Student: Which surface of the target does this minibinder cover?

Tutor: It lies across a helical face and neighboring loops of glutamate-ammonia-ligase adenylyltransferase from Pseudomonadota. The complexes are models, so every structure and binding outcome here is computed rather than measured.

Student: The target sequence is: MPMPMPKLPKLAYWQWIVLVVILSLAADWILNRPDPRAREINAAIQAKASDRLNNYPYRFRAVRVNGDTAVLTTPRNVQVPAFRFIGVIHPEINVKNPNDPAFIAAETELGLVQSEVAAIAAAQPGIKLIQWELDKSWLASHGIEVQ

The 76-residue starting binder is: ESAEVAAALAFVRRLRRRYDYAGGDDGPEVRRELEALYAAFTNNQGTYDKKELPLAFEIQFWLERELRRLEEEANQ

Here is the predicted structure of the unmutated complex.
Amino acid sequence: MPMPMPKLPKLAYWQWIVLVVILSLAADWILNRPDPRAREINAAIQAKASDRLNNYPYRFRAVRVNGDTAVLTTPRNVQVPAFRFIGVIHPEINVKNPNDPAFIAAETELGLVQSEVAAIAAAQPGIKLIQWELDKSWLASHGIEVQ
Amino acid sequence: ESAEVAAALAFVRRLRRRYDYAGGDDGPEVRRELEALYAAFTNNQGTYDKKELPLAFEIQFWLERELRRLEEEANQ
């Protein structure tokens, strides 16, 4: 005799809701699972990075590849402008003054390292385009909440 | 692409000159237009070619600084 099936009128609805949630999370997790191609890009970044990129206090990295597009992390976007990020990694810089030469130099450094990591990623086989994804976990760990 | 980025930079320069010439009277309109350009350059919705990335980042940072300068001028 196979195991008896329980009666599920209300529990079936709850179990069905839970199942849909789990399947949706599993599908999201599978669709967003790290791509082996992203690992190859990260190995290339590690192998080819200049001293400037290697010494930069934020590690840019590939998180996935969608077709011919590599998705890389970034610590800044419209909601988290560069001066907030720079203020975290360089607390000695007066980021409140947009004309401060040290702040402008820090922005230039950020642009240089971000451009370098993108160039390394774009040189990998099958990669034509770069997209940037906000690194919310890094920002949260440094006291910057993002929705 | 590179022409789009250069045109956006030239547009930002024209907007700033209009604001300075008007003595700040156009500030809210100039600010809104600069914010829209900043969002467009920053949101990564138009993936940039790797040759254009340094200029695109320079424009993004310049827009960020200009918006902050306009805020400081409005608070004086």

How do they meet?

Tutor: Mostly through the binder's third helix. Its F57 and F61 rest against the target helix around G111, while its E64, R65 and R68 reach nearby loops. This design is our first incumbent, the running best against which each round is judged.

Student: What does the binder mutation E64D do?

Tutor: Predicted affinity is much lower. E64 touches target P81 and hydrogen-bonds to the backbone of A82. Aspartate, one carbon shorter, may not reach, though the variant has no reliable placement to confirm this.

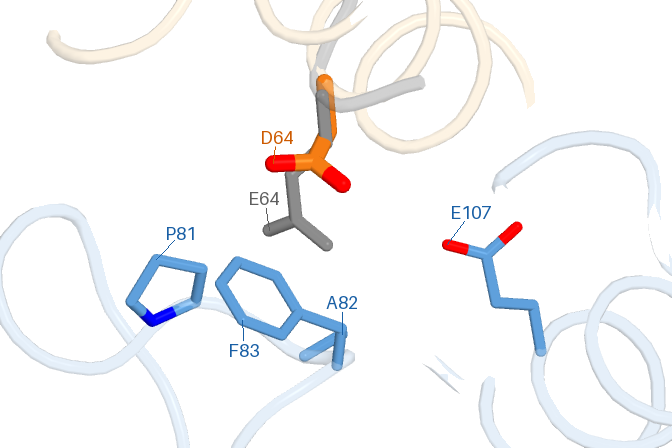
E64D beside target P81, A82, F83 and E107, with the old side chain gray, the new one orange and target residues blue. Throughout, dashed lines are the polar contacts of just the one model drawn; the description keeps to bonds found in a majority of the models.

Student: And F61L?

Tutor: It is expected to be a weaker binder. F61 fits among target R76, A82, E107, L110 and G111. Leucine probably fills that space less well, but its contacts are uncertain.

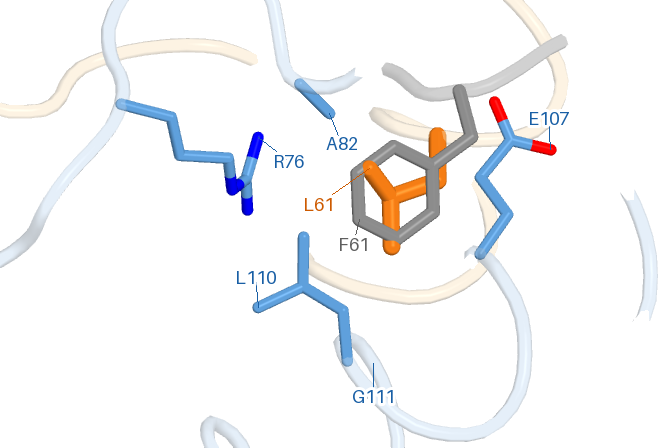
F61L among target R76, A82, E107, L110 and G111.

Student: What about R69K?

Tutor: Predicted affinity is about the same. Lysine, also long and positive, keeps the hydrogen bond to target N99 and adds contact with P98. The incumbent stays.

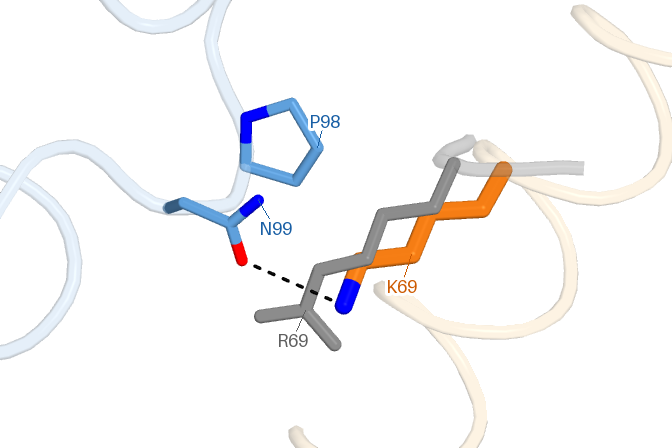
R69K beside target P98 and N99.

Student: How does Y38M+F61Y+R69I fare?

Tutor: It is far less likely to bind, by the model, and cannot be placed reliably. The original residues touch target V78, the site around G111, and N99, respectively. Any of the mutations could be responsible.

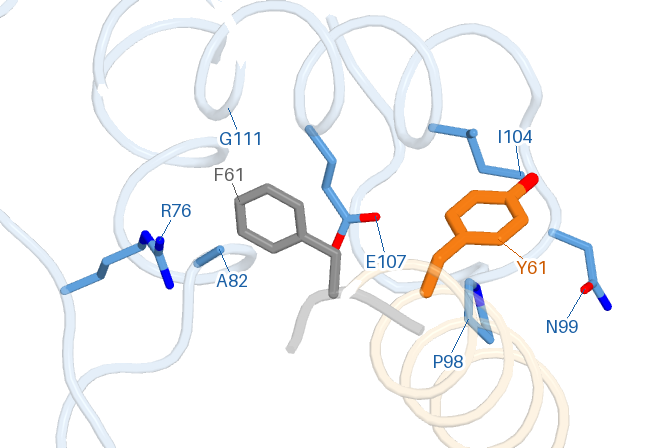
F61Y, laid onto the incumbent's pose, near target R76, A82, E107 and G111.

Student: And L53P+F57V+R65K?

Tutor: Expect a much weaker binder, with no dependable pose. Proline may distort the third helix, valine removes the ring lying against target Q114 and S115, and lysine may disturb the salt bridge to target E107. This round cannot separate those effects.

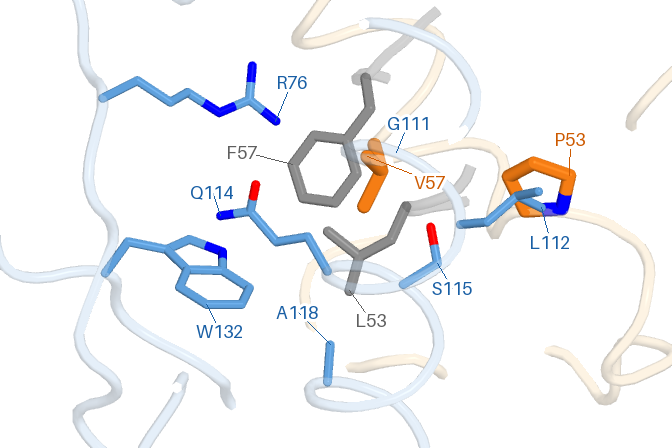
F57V and L53P near target G111, Q114, S115 and W132.

Student: What happens with A39R?

Tutor: Predicted affinity holds level. Alanine only grazes target V78, and arginine rests against it without evident benefit.

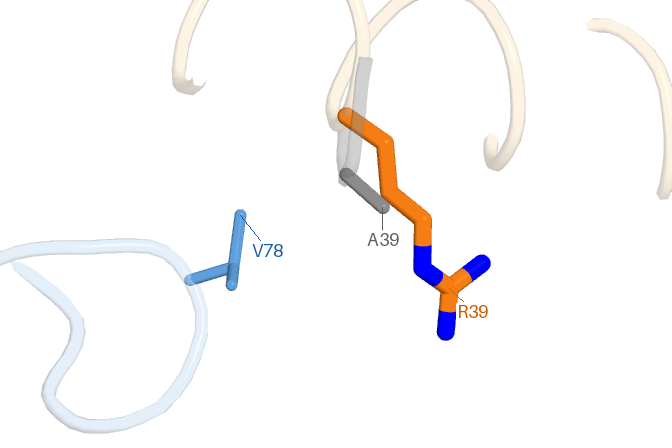
A39R beside target V78.

Student: And A39F at the same position?

Tutor: It is about as likely to bind, by the model. The ring also meets target V78, and binder F57 picks up target R76. Extra contact need not help, and the starting design remains the incumbent.

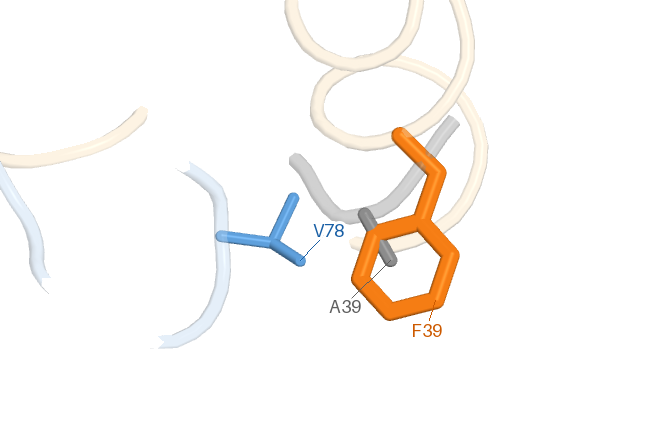
A39F beside target V78.

Student: What does R68Y do?

Tutor: Predicted affinity is higher, making this the new incumbent. Arginine touches target F83 and hydrogen-bonds to the V95 backbone, whereas tyrosine lies against P81, F83 and R84. A ring plausibly suits that largely nonpolar patch. The binder also shifts: its L53, P54 and E64 gain target A119, L112 and R76, respectively, while its T42 leaves V78 and its F57 leaves G111. E64 also escapes the like charge of target E107, which may help.

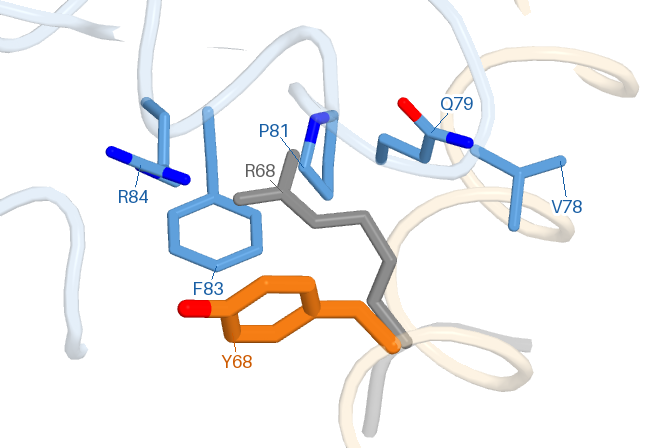
R68Y near target P81, F83 and R84, with the old binder laid onto the new pose.

Student: How about Y38E+L53F+Y68F?

Tutor: That is expected to be a far weaker binder. In the incumbent, these positions meet target V78, the helix at S115 and A119, and the F83 patch. Without a trustworthy new pose, the cause stays open.

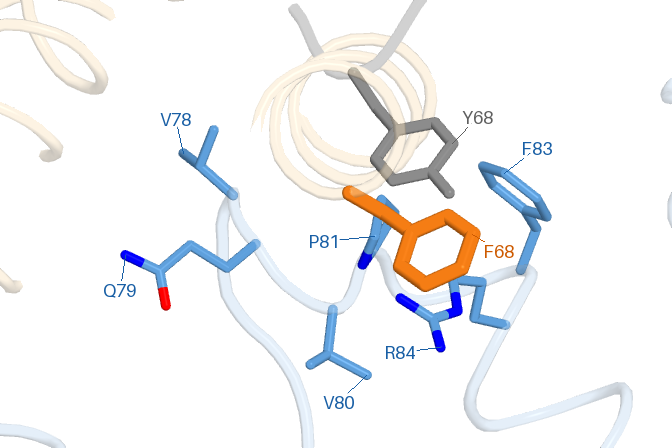
Y68F, laid onto the incumbent's pose, near target P81, F83 and R84.

Student: And L9G?

Tutor: Predicted affinity is essentially unchanged, so L9 stays. This position in the binder's first helix makes no lasting target contact with either residue.

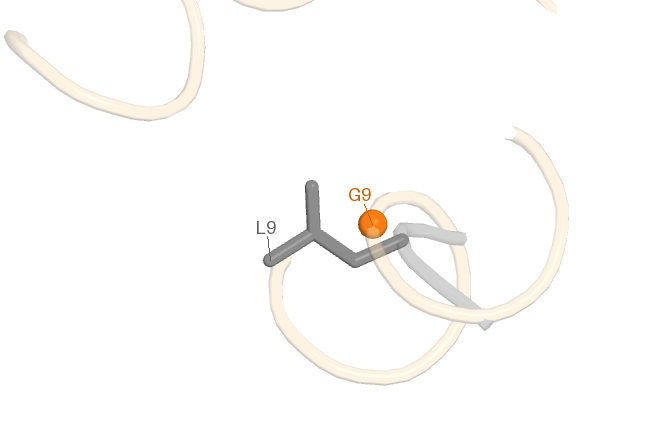
L9G, with no target residue close enough to draw.

Student: What comes of F57Y?

Tutor: By the model, it is less likely to bind. Tyrosine keeps target Q114, S115 and W132, trades R76 for A118, and adds a hydrogen bond to W132. Perhaps accommodating the polar hydroxyl costs more than that bond returns.

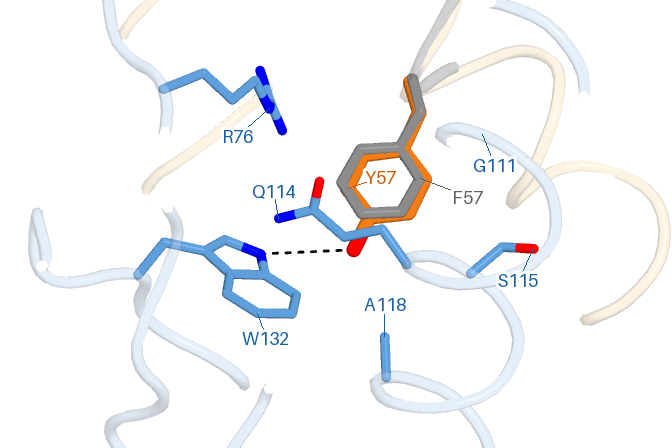
F57Y among target R76, Q114, S115, A118 and W132.

Student: And G46F+F57Q+F61L?

Tutor: Predicted affinity is far lower, and the placement is unresolved. Both rings lying against the target helix disappear, while bulk arrives where glycine skims target L129. F61L is unfavorable alone in the earlier round, so it probably contributes.

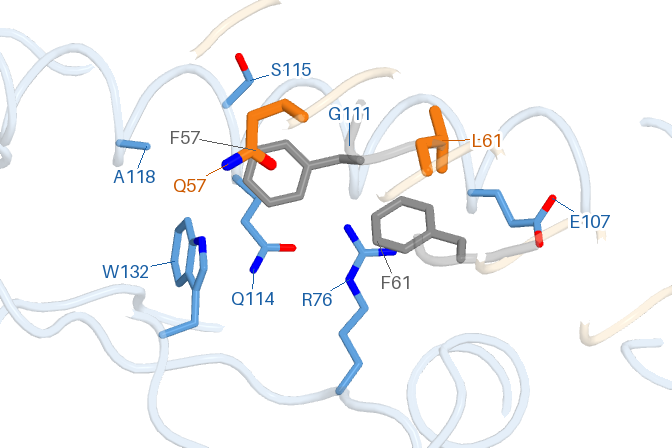
F57Q and F61L near target R76, E107, G111 and Q114.

Student: What about Q60N+F61L+E64F?

Tutor: A much weaker binder is expected. Binder Q60 hydrogen-bonds to target R76, F61 rests against it, and E64 now forms a salt bridge with it. Changing all three may dismantle that cluster, although the new contacts are unknown.

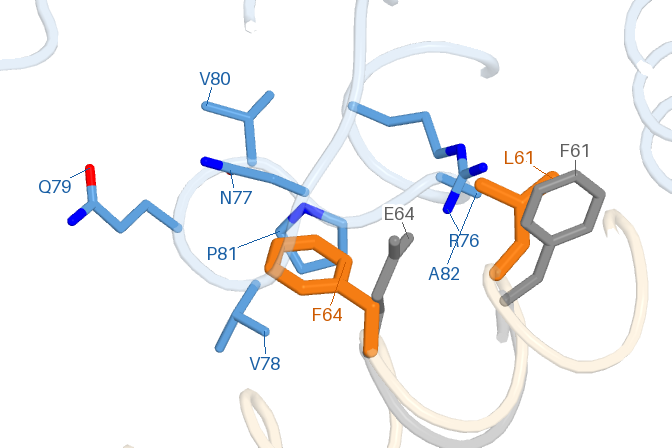
E64F and F61L, laid onto the incumbent's pose, near target R76, P81 and A82.

Student: How does E64D fare on this incumbent?

Tutor: Again predicted affinity is much lower, with no settled pose. Glutamate reaches both target R76 and the A82 backbone. Since aspartate keeps the charge, length seems to matter.

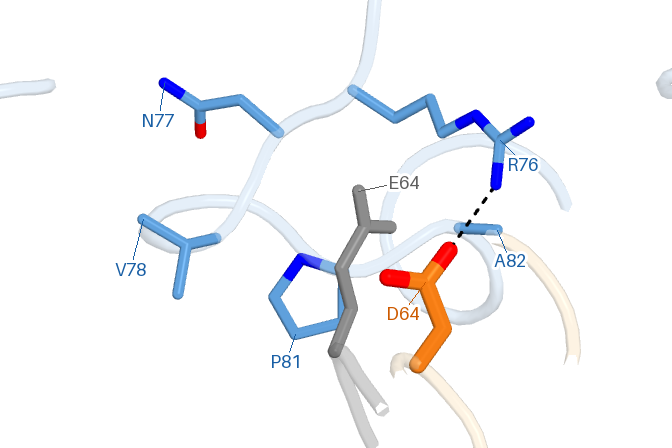
E64D beside target R76, N77, P81 and A82.

Student: And F57V+E58Q+E64P?

Tutor: The model makes binding far less likely and offers no reliable arrangement. E58 only brushes target T108, but the other mutations remove F57's ring and E64's polar bonds, and put proline inside a helix. Those are plausible causes, though none is isolated.

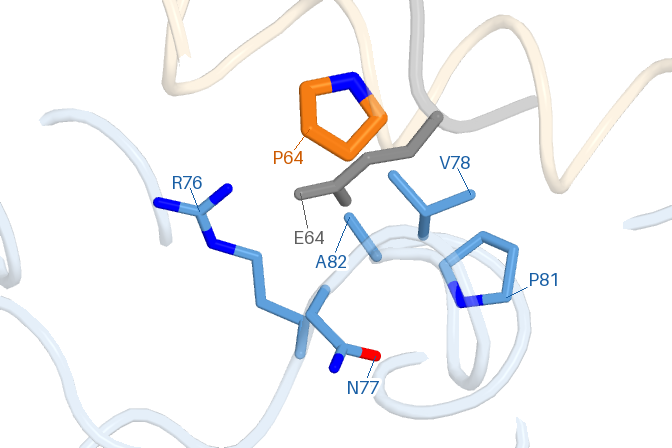
E64P, laid onto the incumbent's pose, near target R76, P81 and A82.

Student: What does T42Y do?

Tutor: It is expected to be a stronger binder, and the mutation joins R68Y in the incumbent. Threonine, on the second helix, has no persistent target contact at this stage. Tyrosine reaches target N77 and W132, suggesting that its larger side chain spans a gap. Meanwhile, binder Y68 loses target R84.

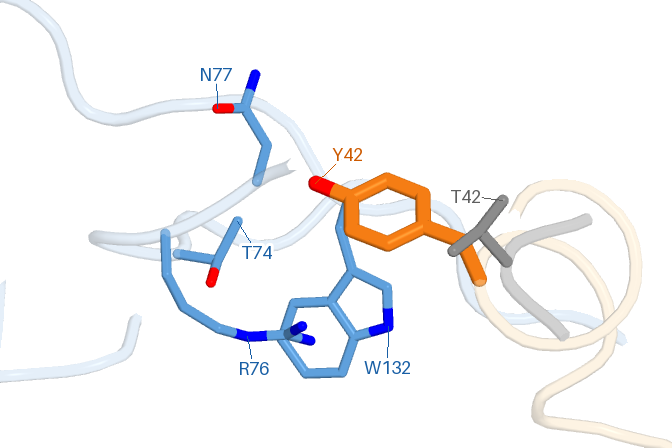
T42Y among target T74, R76, N77 and W132.

Student: And D25A?

Tutor: There is no real change in predicted affinity. Neither residue at this second-helix position engages the target consistently, and D25 is kept.

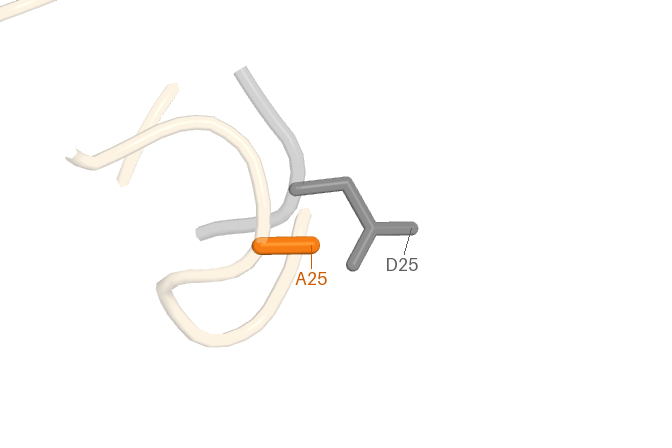
D25A, with no target residue close enough to draw.

Student: How does Y38R+Y68L+A74L fare?

Tutor: It is more likely to bind, by the model, so all three mutations carry forward. Y38 hydrogen-bonds to the backbone of target V78. R38 bonds to the backbones of both N77 and V78 and leans on V78, as suits a long side chain with several hydrogen-bond donors. L68 keeps target F83 but loses P81, and binder position 74 stays off the interface. The pose shifts too: binder Y42 gains target V78 and a hydrogen bond to R76 while leaving W132. Binder F57 regains target G111, and L53 and P54 lose target A119 and L112. No single mutation can take the credit.

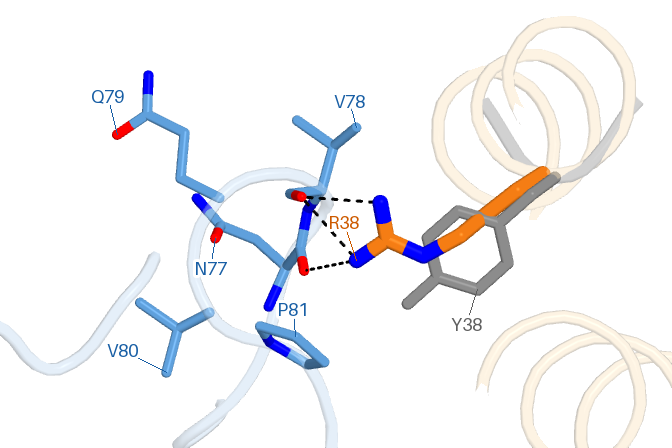
Y38R near target N77, V78 and Q79, with the old binder laid onto the new pose.

Student: And Y42S?

Tutor: Predicted affinity is lower, so Y42 stays. Serine still touches target V78 but loses N77 and the hydrogen bond to R76, presumably because its hydroxyl cannot reach as far. Binder Y48 gains target A118, A122 and I130, apparently without making up the loss.

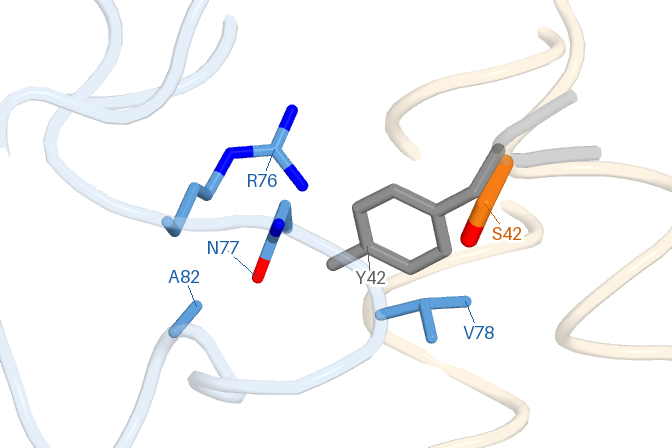
Y42S near target R76, N77, V78 and A82.

Student: Which design is best overall?

Tutor: The one carrying Y38R+T42Y+R68L+A74L, whose predicted affinity is much higher than the starting design's and whose interface is modeled with confidence. Its sequence is: ESAEVAAALAFVRRLRRRYDYAGGDDGPEVRRELEALRAAFYNNQGTYDKKELPLAFEIQFWLERELLRLEEELNQ

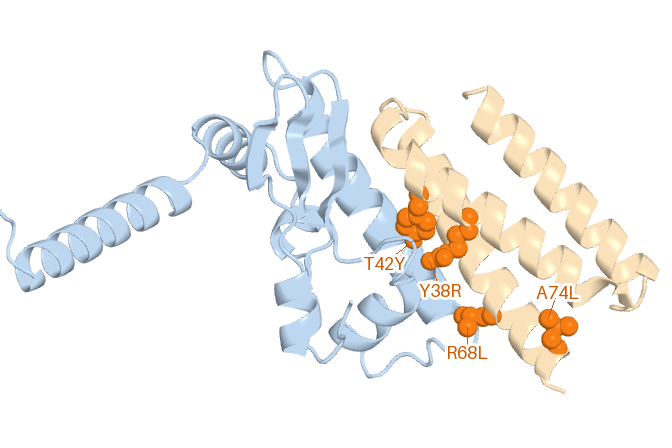
The final complex, with the target pale blue, the binder pale orange and side chains that differ from the start as orange spheres.

Student: So what does this target want from a binder?

Tutor: The predictions favor a third helix with phenylalanines at 57 and 61 against the target helix around G111, and glutamate at 64 reaching the target's A82 backbone. Binder Q60 and R65 keep polar links to target R76 and E107, though neither is tested alone. At binder position 68, tyrosine is preferred to arginine against target F83, and leucine serves there in combination.

On the second helix, they favor tyrosine at 42 over threonine or serine, probably for its reach toward target R76 and N77. Arginine at 38 bonds to that target loop's backbone, but its support comes only from a combined round.

The mutations at binder positions 9, 25 and 39, and lysine at 69, make little predicted difference. What the predictions advise against is shortening E64, replacing F61 with leucine, adding a hydroxyl to F57 or shrinking Y42, since even conservative-looking swaps can be costly at the center of this interface.